Interviewer: The target is the helicase associated domain-containing protein from Prevotellaceae.

Target sequence: MTQSERWQMQYGQVMAFIATNHRRPSKYYAEERLLWHWLRRNIKLMSKGELPIERKEKFEALIALDEKYRRVNQFK

Starting minibinder: MSREEIDKRLEEILKEAEEVENALFENTKEALEYVLEKADKLEARLQNLYNSISMENAKFYQKEFSDHFEKIQQILEKAEELLKSQ

Predicted starting complex, target first:
């Protein structure tokens, strides 16, 4: 499996997690911890301008979904 | 990549993380900035290793990778906390 294929797989796992649970993966749950670290790493790369351009649009969509549910959750 | 090689690389990362963690005791701005830089690079190495191994081995080593990521994250958080108190 290539690095790009692994990234796409992990992206899909985090997207599905957020869509199902309406929140980010948490580092405080063992089964979510690797997803949390993947997410944090990519946020850091994006903030440094180091996220590869081919990943940018997809990762921004993930962040938008996360922000959507964070806004909804603050009114519950 | 063989499990022997994966074990070797994980052990090297853990050893380096422990050395970086020990630098926290200096508790100077210079040492804390060194810790942040080195721990960030260790996190990248660990992520690159996880991305380079087979799906079967990623599943087999899931807990060990999770524990190593958590250790590096704790070092980063402690260094950031101490740096704020400078």
């Amino acid at each position: 499996m290539t690095q790009s294929e692994r990234w796409q797989m992990q992206y899909g796992q985090v997207m599905a997690f957020i869509a199902t649970n309406h929140r980010r993966p948490s580092k405080y749950y063992a089964e979510e911890r690797l997803l949390w670290h993947w997410l944090r790493r990519n946020i850091k790369l994006m903030s440094k301008g180091e996220l590869p351009i081919e990943r940018k649009e997809k990762f921004e969509a993930l962040i938008a979904l996360d922000e959507k549910y964070r806004r909804v959750n603050q009114f519950k | 990549m063989s499990r022997e090689e994966i074990d070797k690389r994980l052990e090297e990362i853990l050893k380096e993380a422990e050395e970086v963690e020990n630098a926290l005791f200096e508790n100077t701005k210079e040492a804390l900035e060194y810790v942040l830089e080195k721990a960030d690079k260790l996190e990248a190495r660990l992520q690159n290793l996880y991305n380079s191994i087979s799906m079967e081995n990623a599943k087999f080593y899931q807990k060990e990778f999770s524990d190593h990521f958590e250790k590096i994250q704790q070092i980063l958080e402690k260094a950031e906390e101490l740096l704020k108190s400078q």

All structures and binding outcomes here are computed predictions, not measurements. What do the binder swaps Q47M and Q73N do in the first round?

Designer: Predicted binding is stronger, and this becomes the current lead. The starting design has no reliable placement on the target. Now M47, in binder helix 2, rests against target H37 and W38, while N73, in helix 3, meets target W36 and H37 and hydrogen-bonds to R40. Methionine plausibly suits those aromatic rings, but either swap could be responsible.

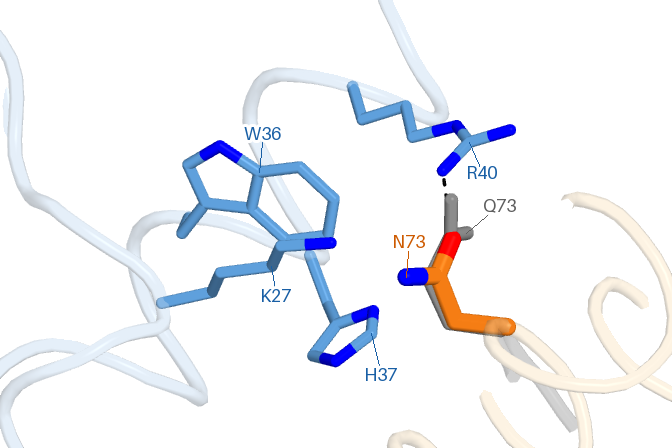
Q73N is shown with target K27, W36, H37 and R40, the old side chain gray, the new orange and target residues blue. In every panel, a dashed line is a polar contact in that particular model; the description keeps to bonds found in a majority of the models.

Interviewer: What about N51Y, in helix 2?

Designer: Predicted binding is far weaker. N51 lies against target R6 and hydrogen-bonds to Q10, whereas the tyrosine variant finds no convincing fit. The ring may be too bulky for this polar spot.

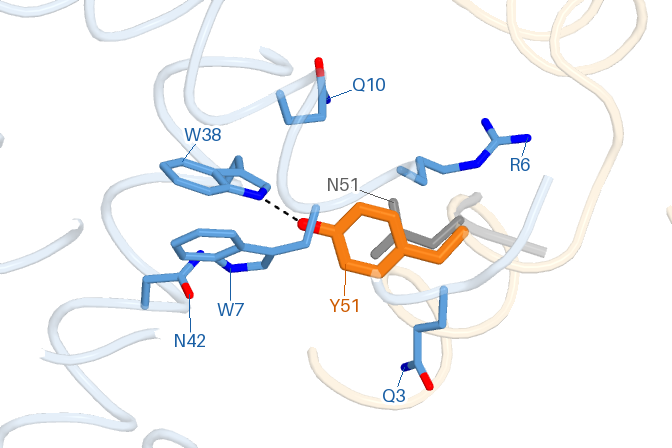
N51Y is shown with target Q3, R6, Q10 and W38.

Interviewer: And M55L, in helix 3?

Designer: The modelled interface improves, so the swap is kept. Leucine retains methionine's contacts with target R6 and M9 and adds M1, suggesting that its branched shape fits this patch better.

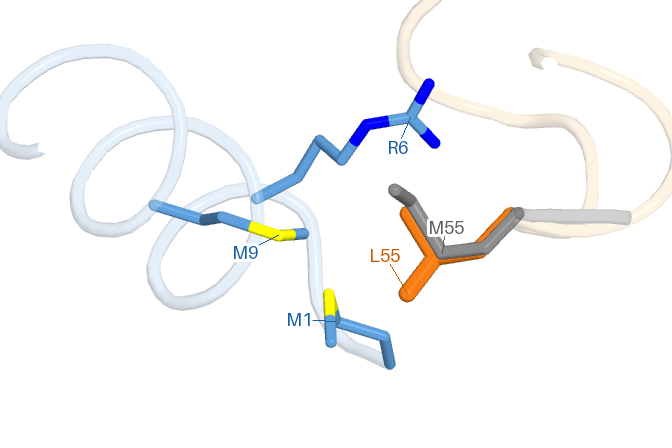
M55L appears beside target M1, R6 and M9.

Interviewer: How do F69V and N73V fare together?

Designer: The modelled interaction gets much weaker. In the current lead, F69 on helix 3 covers target L34 and H37, and N73 hydrogen-bonds to target R40. With two valines, the binder's placement becomes uncertain. Lost aromatic surface, lost hydrogen bonding or both could explain it.

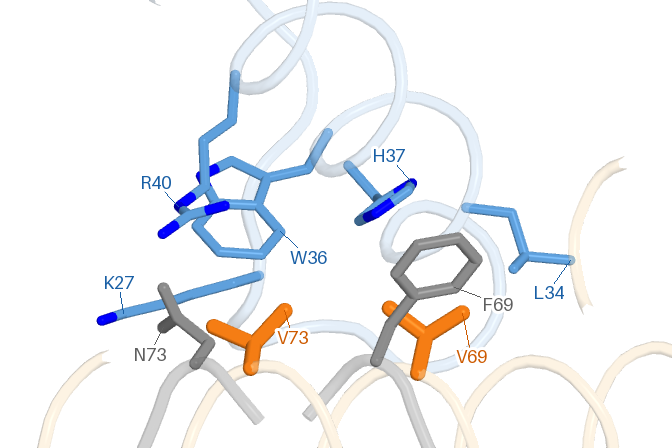
F69V and N73V appear with target L34, W36, H37 and R40.

Interviewer: What happens with F69W and E70Q?

Designer: Predicted binding is sharply reduced, and no dependable complex emerges. E70 only grazes target K27, R33 and H37, so I suspect tryptophan is too large for F69's place against target L34 and H37, though the pair leaves that open.

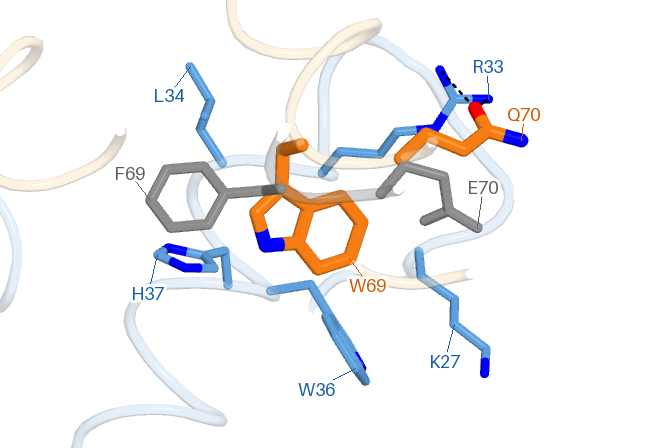
F69W and E70Q are drawn with target K27, R33, L34 and H37.

Interviewer: And E77D, further along helix 3?

Designer: It is predicted to bind far more tightly and becomes the current lead. Either acid forms a salt bridge with target K27, but contacts shift on helix 2. Binder D40 gains a salt bridge to target R40 and contact with K44, and binder E43 gains a hydrogen bond to target H37. Their respective bridges to target K48 and K44 disappear, as does binder N51's packing against target R6. The shorter acid may settle the whole binder differently.

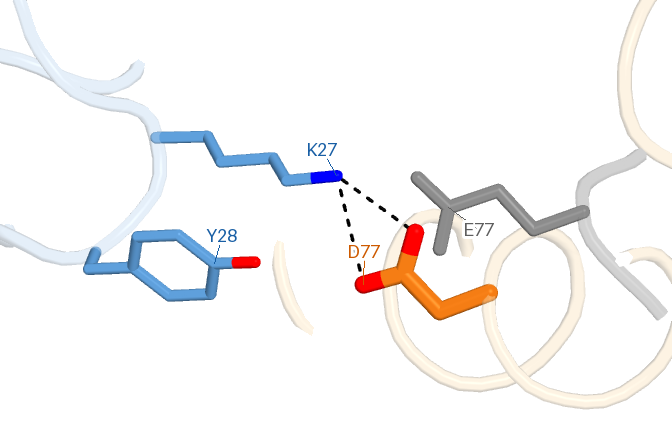
E77D is shown beside target K27 and Y28.

Interviewer: What comes of A44T with L55F?

Designer: The modelled interface deteriorates badly. Binder position 44, in helix 2, only brushes target R41 either way. F55 keeps target M9 but loses M1 and R6. Binder D40 also loses its bridge to target R41 and its packing against K44, and binder E43 no longer lies against R41. An oversized ring at 55 might displace the binder, but threonine could contribute.

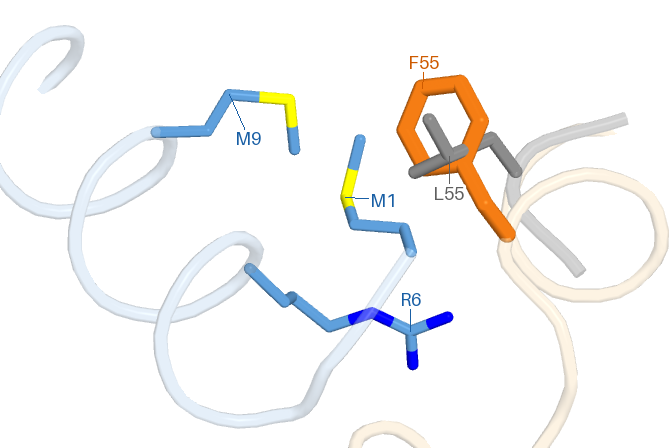
L55F is drawn with target M1, R6 and M9.

Interviewer: How about Q62F and E70A, both in helix 3?

Designer: Predicted binding is improved, and both are carried forward. F62 keeps glutamine's contact with target L34 and also reaches E31. A70 still touches target R33, though glutamate's salt bridge to it is gone. The added nonpolar surface may outweigh that loss, but neither swap is tested alone.

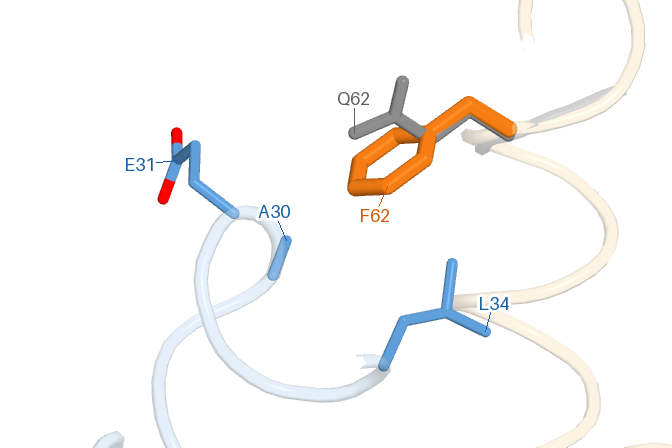
Q62F appears with target A30, E31 and L34.

Interviewer: What does the round with A44V and F69K give?

Designer: Much weaker predicted binding, with no trustworthy docking. Binder A44 has little contact with target R41, while F69 sits against target R33, L34 and H37. Lysine would put a positive charge beside that arginine and leucine, which seems unfavorable, although valine's share is unknown.

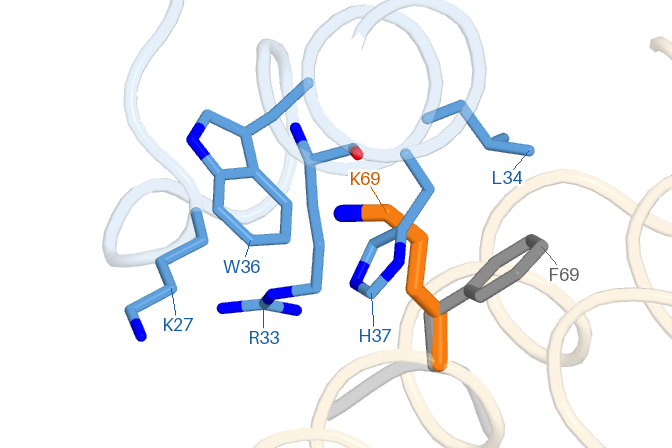
F69K, laid onto the earlier design's pose, is shown with target R33, L34 and H37.

Interviewer: And Y50F with F69T?

Designer: That variant is predicted to bind far more weakly. In helix 2, F50 preserves tyrosine's contact with target L34 and its backbone hydrogen bond to R6. T69 keeps only target H37, losing R33 and L34, and binder D40 and E43 lose packing too. This points toward the missing ring at 69 without isolating it.

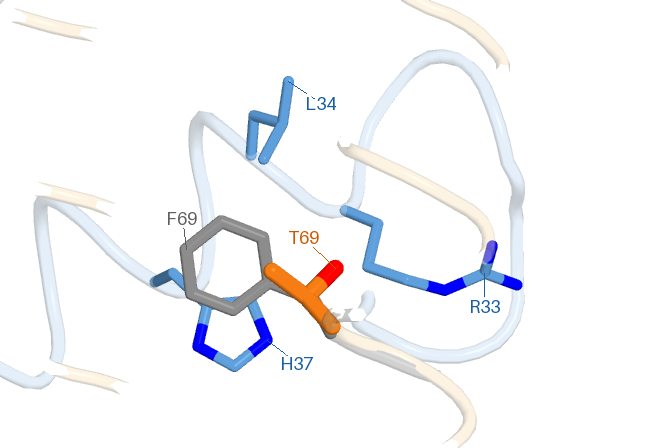
F69T is drawn beside target R33, L34 and H37.

Interviewer: What do D40I and A70M do?

Designer: Predicted binding is greatly reduced, and the binder has no clear position. D40 forms salt bridges with target R40, R41 and K44, which isoleucine cannot do. Methionine might also crowd target R33, where alanine fits.

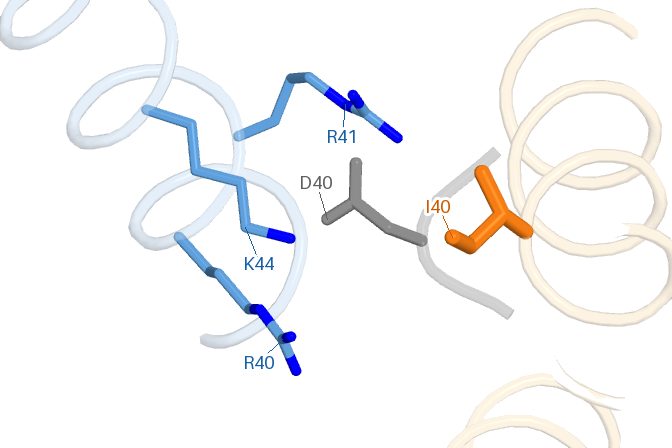
D40I appears with target R40, R41 and K44.

Interviewer: How does N73Q fare?

Designer: Predicted binding is essentially unchanged, so the current lead keeps N73. By now, that asparagine touches target K27 and hydrogen-bonds to H37. Glutamine keeps only the K27 contact, suggesting the hydrogen bond is dispensable here.

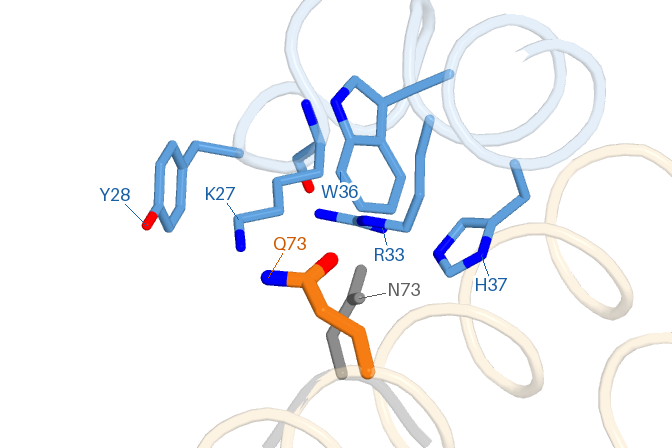
N73Q is shown with target K27, W36 and H37.

Interviewer: What about Y50M and F69I?

Designer: The modelled interaction gets far weaker, leaving no credible arrangement. Both original rings contact target L34, and F69 also meets target R33 and H37. The replacements are hydrophobic, so shape or aromatic character probably matters at one or both positions.

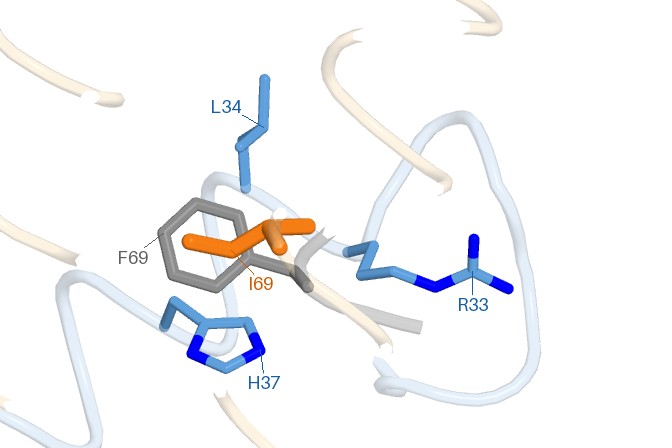
F69I appears beside target R33, L34 and H37.

Interviewer: And F65K with A70E, in helix 3?

Designer: The modelled interface deteriorates severely. F65 rests on target L34 and A70 on target R33, but neither replacement holds a consistent contact. Binder F62 loses target E31, and binder S66 loses hydrogen bonds to target A30 and R33. Earlier leads tolerate E70, which makes lysine beside the target's leucine the likelier cause.

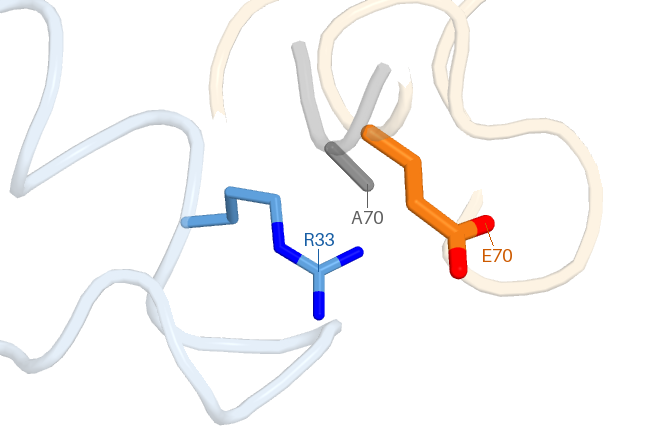
A70E is drawn with target R33.

Interviewer: What does F62W do?

Designer: Predicted binding stays about the same, and F62 remains. Tryptophan touches target E31 but gives up L34, so the larger ring brings no apparent advantage.

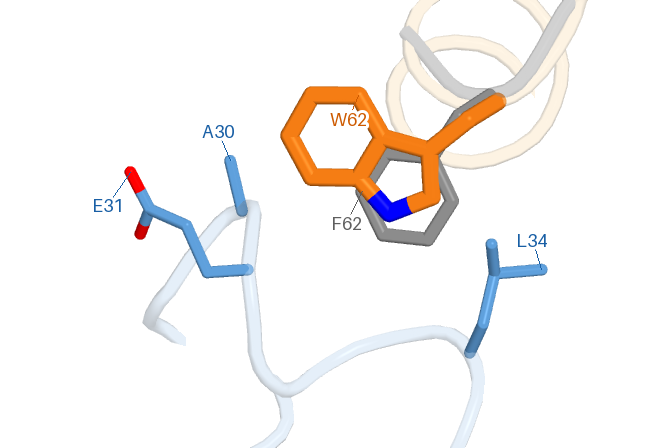
F62W is shown with target A30, E31 and L34.

Interviewer: How about E43Q, in helix 2?

Designer: Predicted binding is weaker, so E43 stays. Glutamate bridges to target R40 and R41 and hydrogen-bonds to H37, while glutamine merely skims H37 and R40. Binder N48 gains a hydrogen bond to target R41, but binder D40 loses its bridge there and its packing against target K44, and binder N73 loses target K27. Since the side chains are similar in size, the charge probably matters.

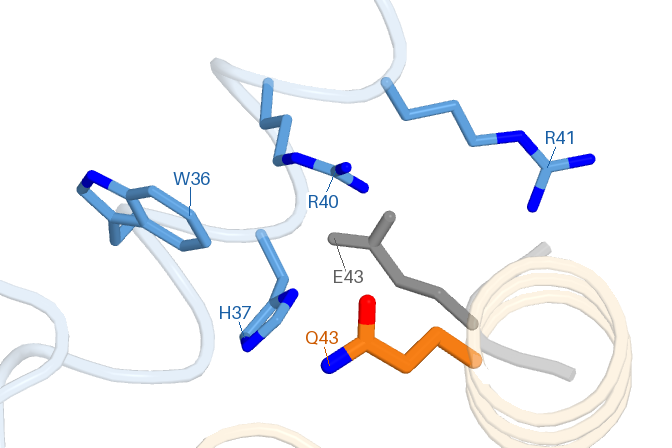
E43Q appears with target H37, R40 and R41.

Interviewer: Which design comes out best overall?

Designer: The one carrying Q47M, M55L, Q62F, E70A, Q73N and E77D. It has a confidently modelled interface and is predicted to bind far more tightly than the start.

Its sequence: MSREEIDKRLEEILKEAEEVENALFENTKEALEYVLEKADKLEARLMNLYNSISLENAKFYFKEFSDHFAKINQILDKAEELLKSQ

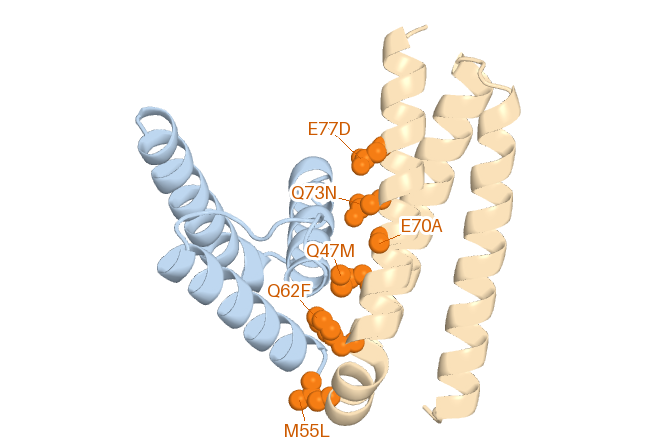
The whole final complex is shown with the target pale blue, the binder pale orange and side chains that differ from the start as orange spheres.

Interviewer: So what does this target want from a binder?

Designer: The predictions favor nonpolar contacts bordered by acids, presented on two helices. Binder D40 and E43 face the target's basic patch of R40, R41 and K44, and aspartate is preferred to glutamate at binder position 77, opposite target K27. The binder's aromatic Y50, F62, F65 and F69 gather around target L34. Binder M47 lies against target H37, W38 and R41, and binder L55 against target M1, R6 and M9. Small polar side chains supply hydrogen bonds, from binder N51 to target Q10 and from binder S66 to target A30 and R33.

On the binder, the predictions tolerate tryptophan at 62 and glutamine at 73, but argue against tyrosine at 51 or neutralizing E43. They also disfavor replacing F69 or D40, phenylalanine at 55 and lysine at 65, although those warnings all come from paired swaps.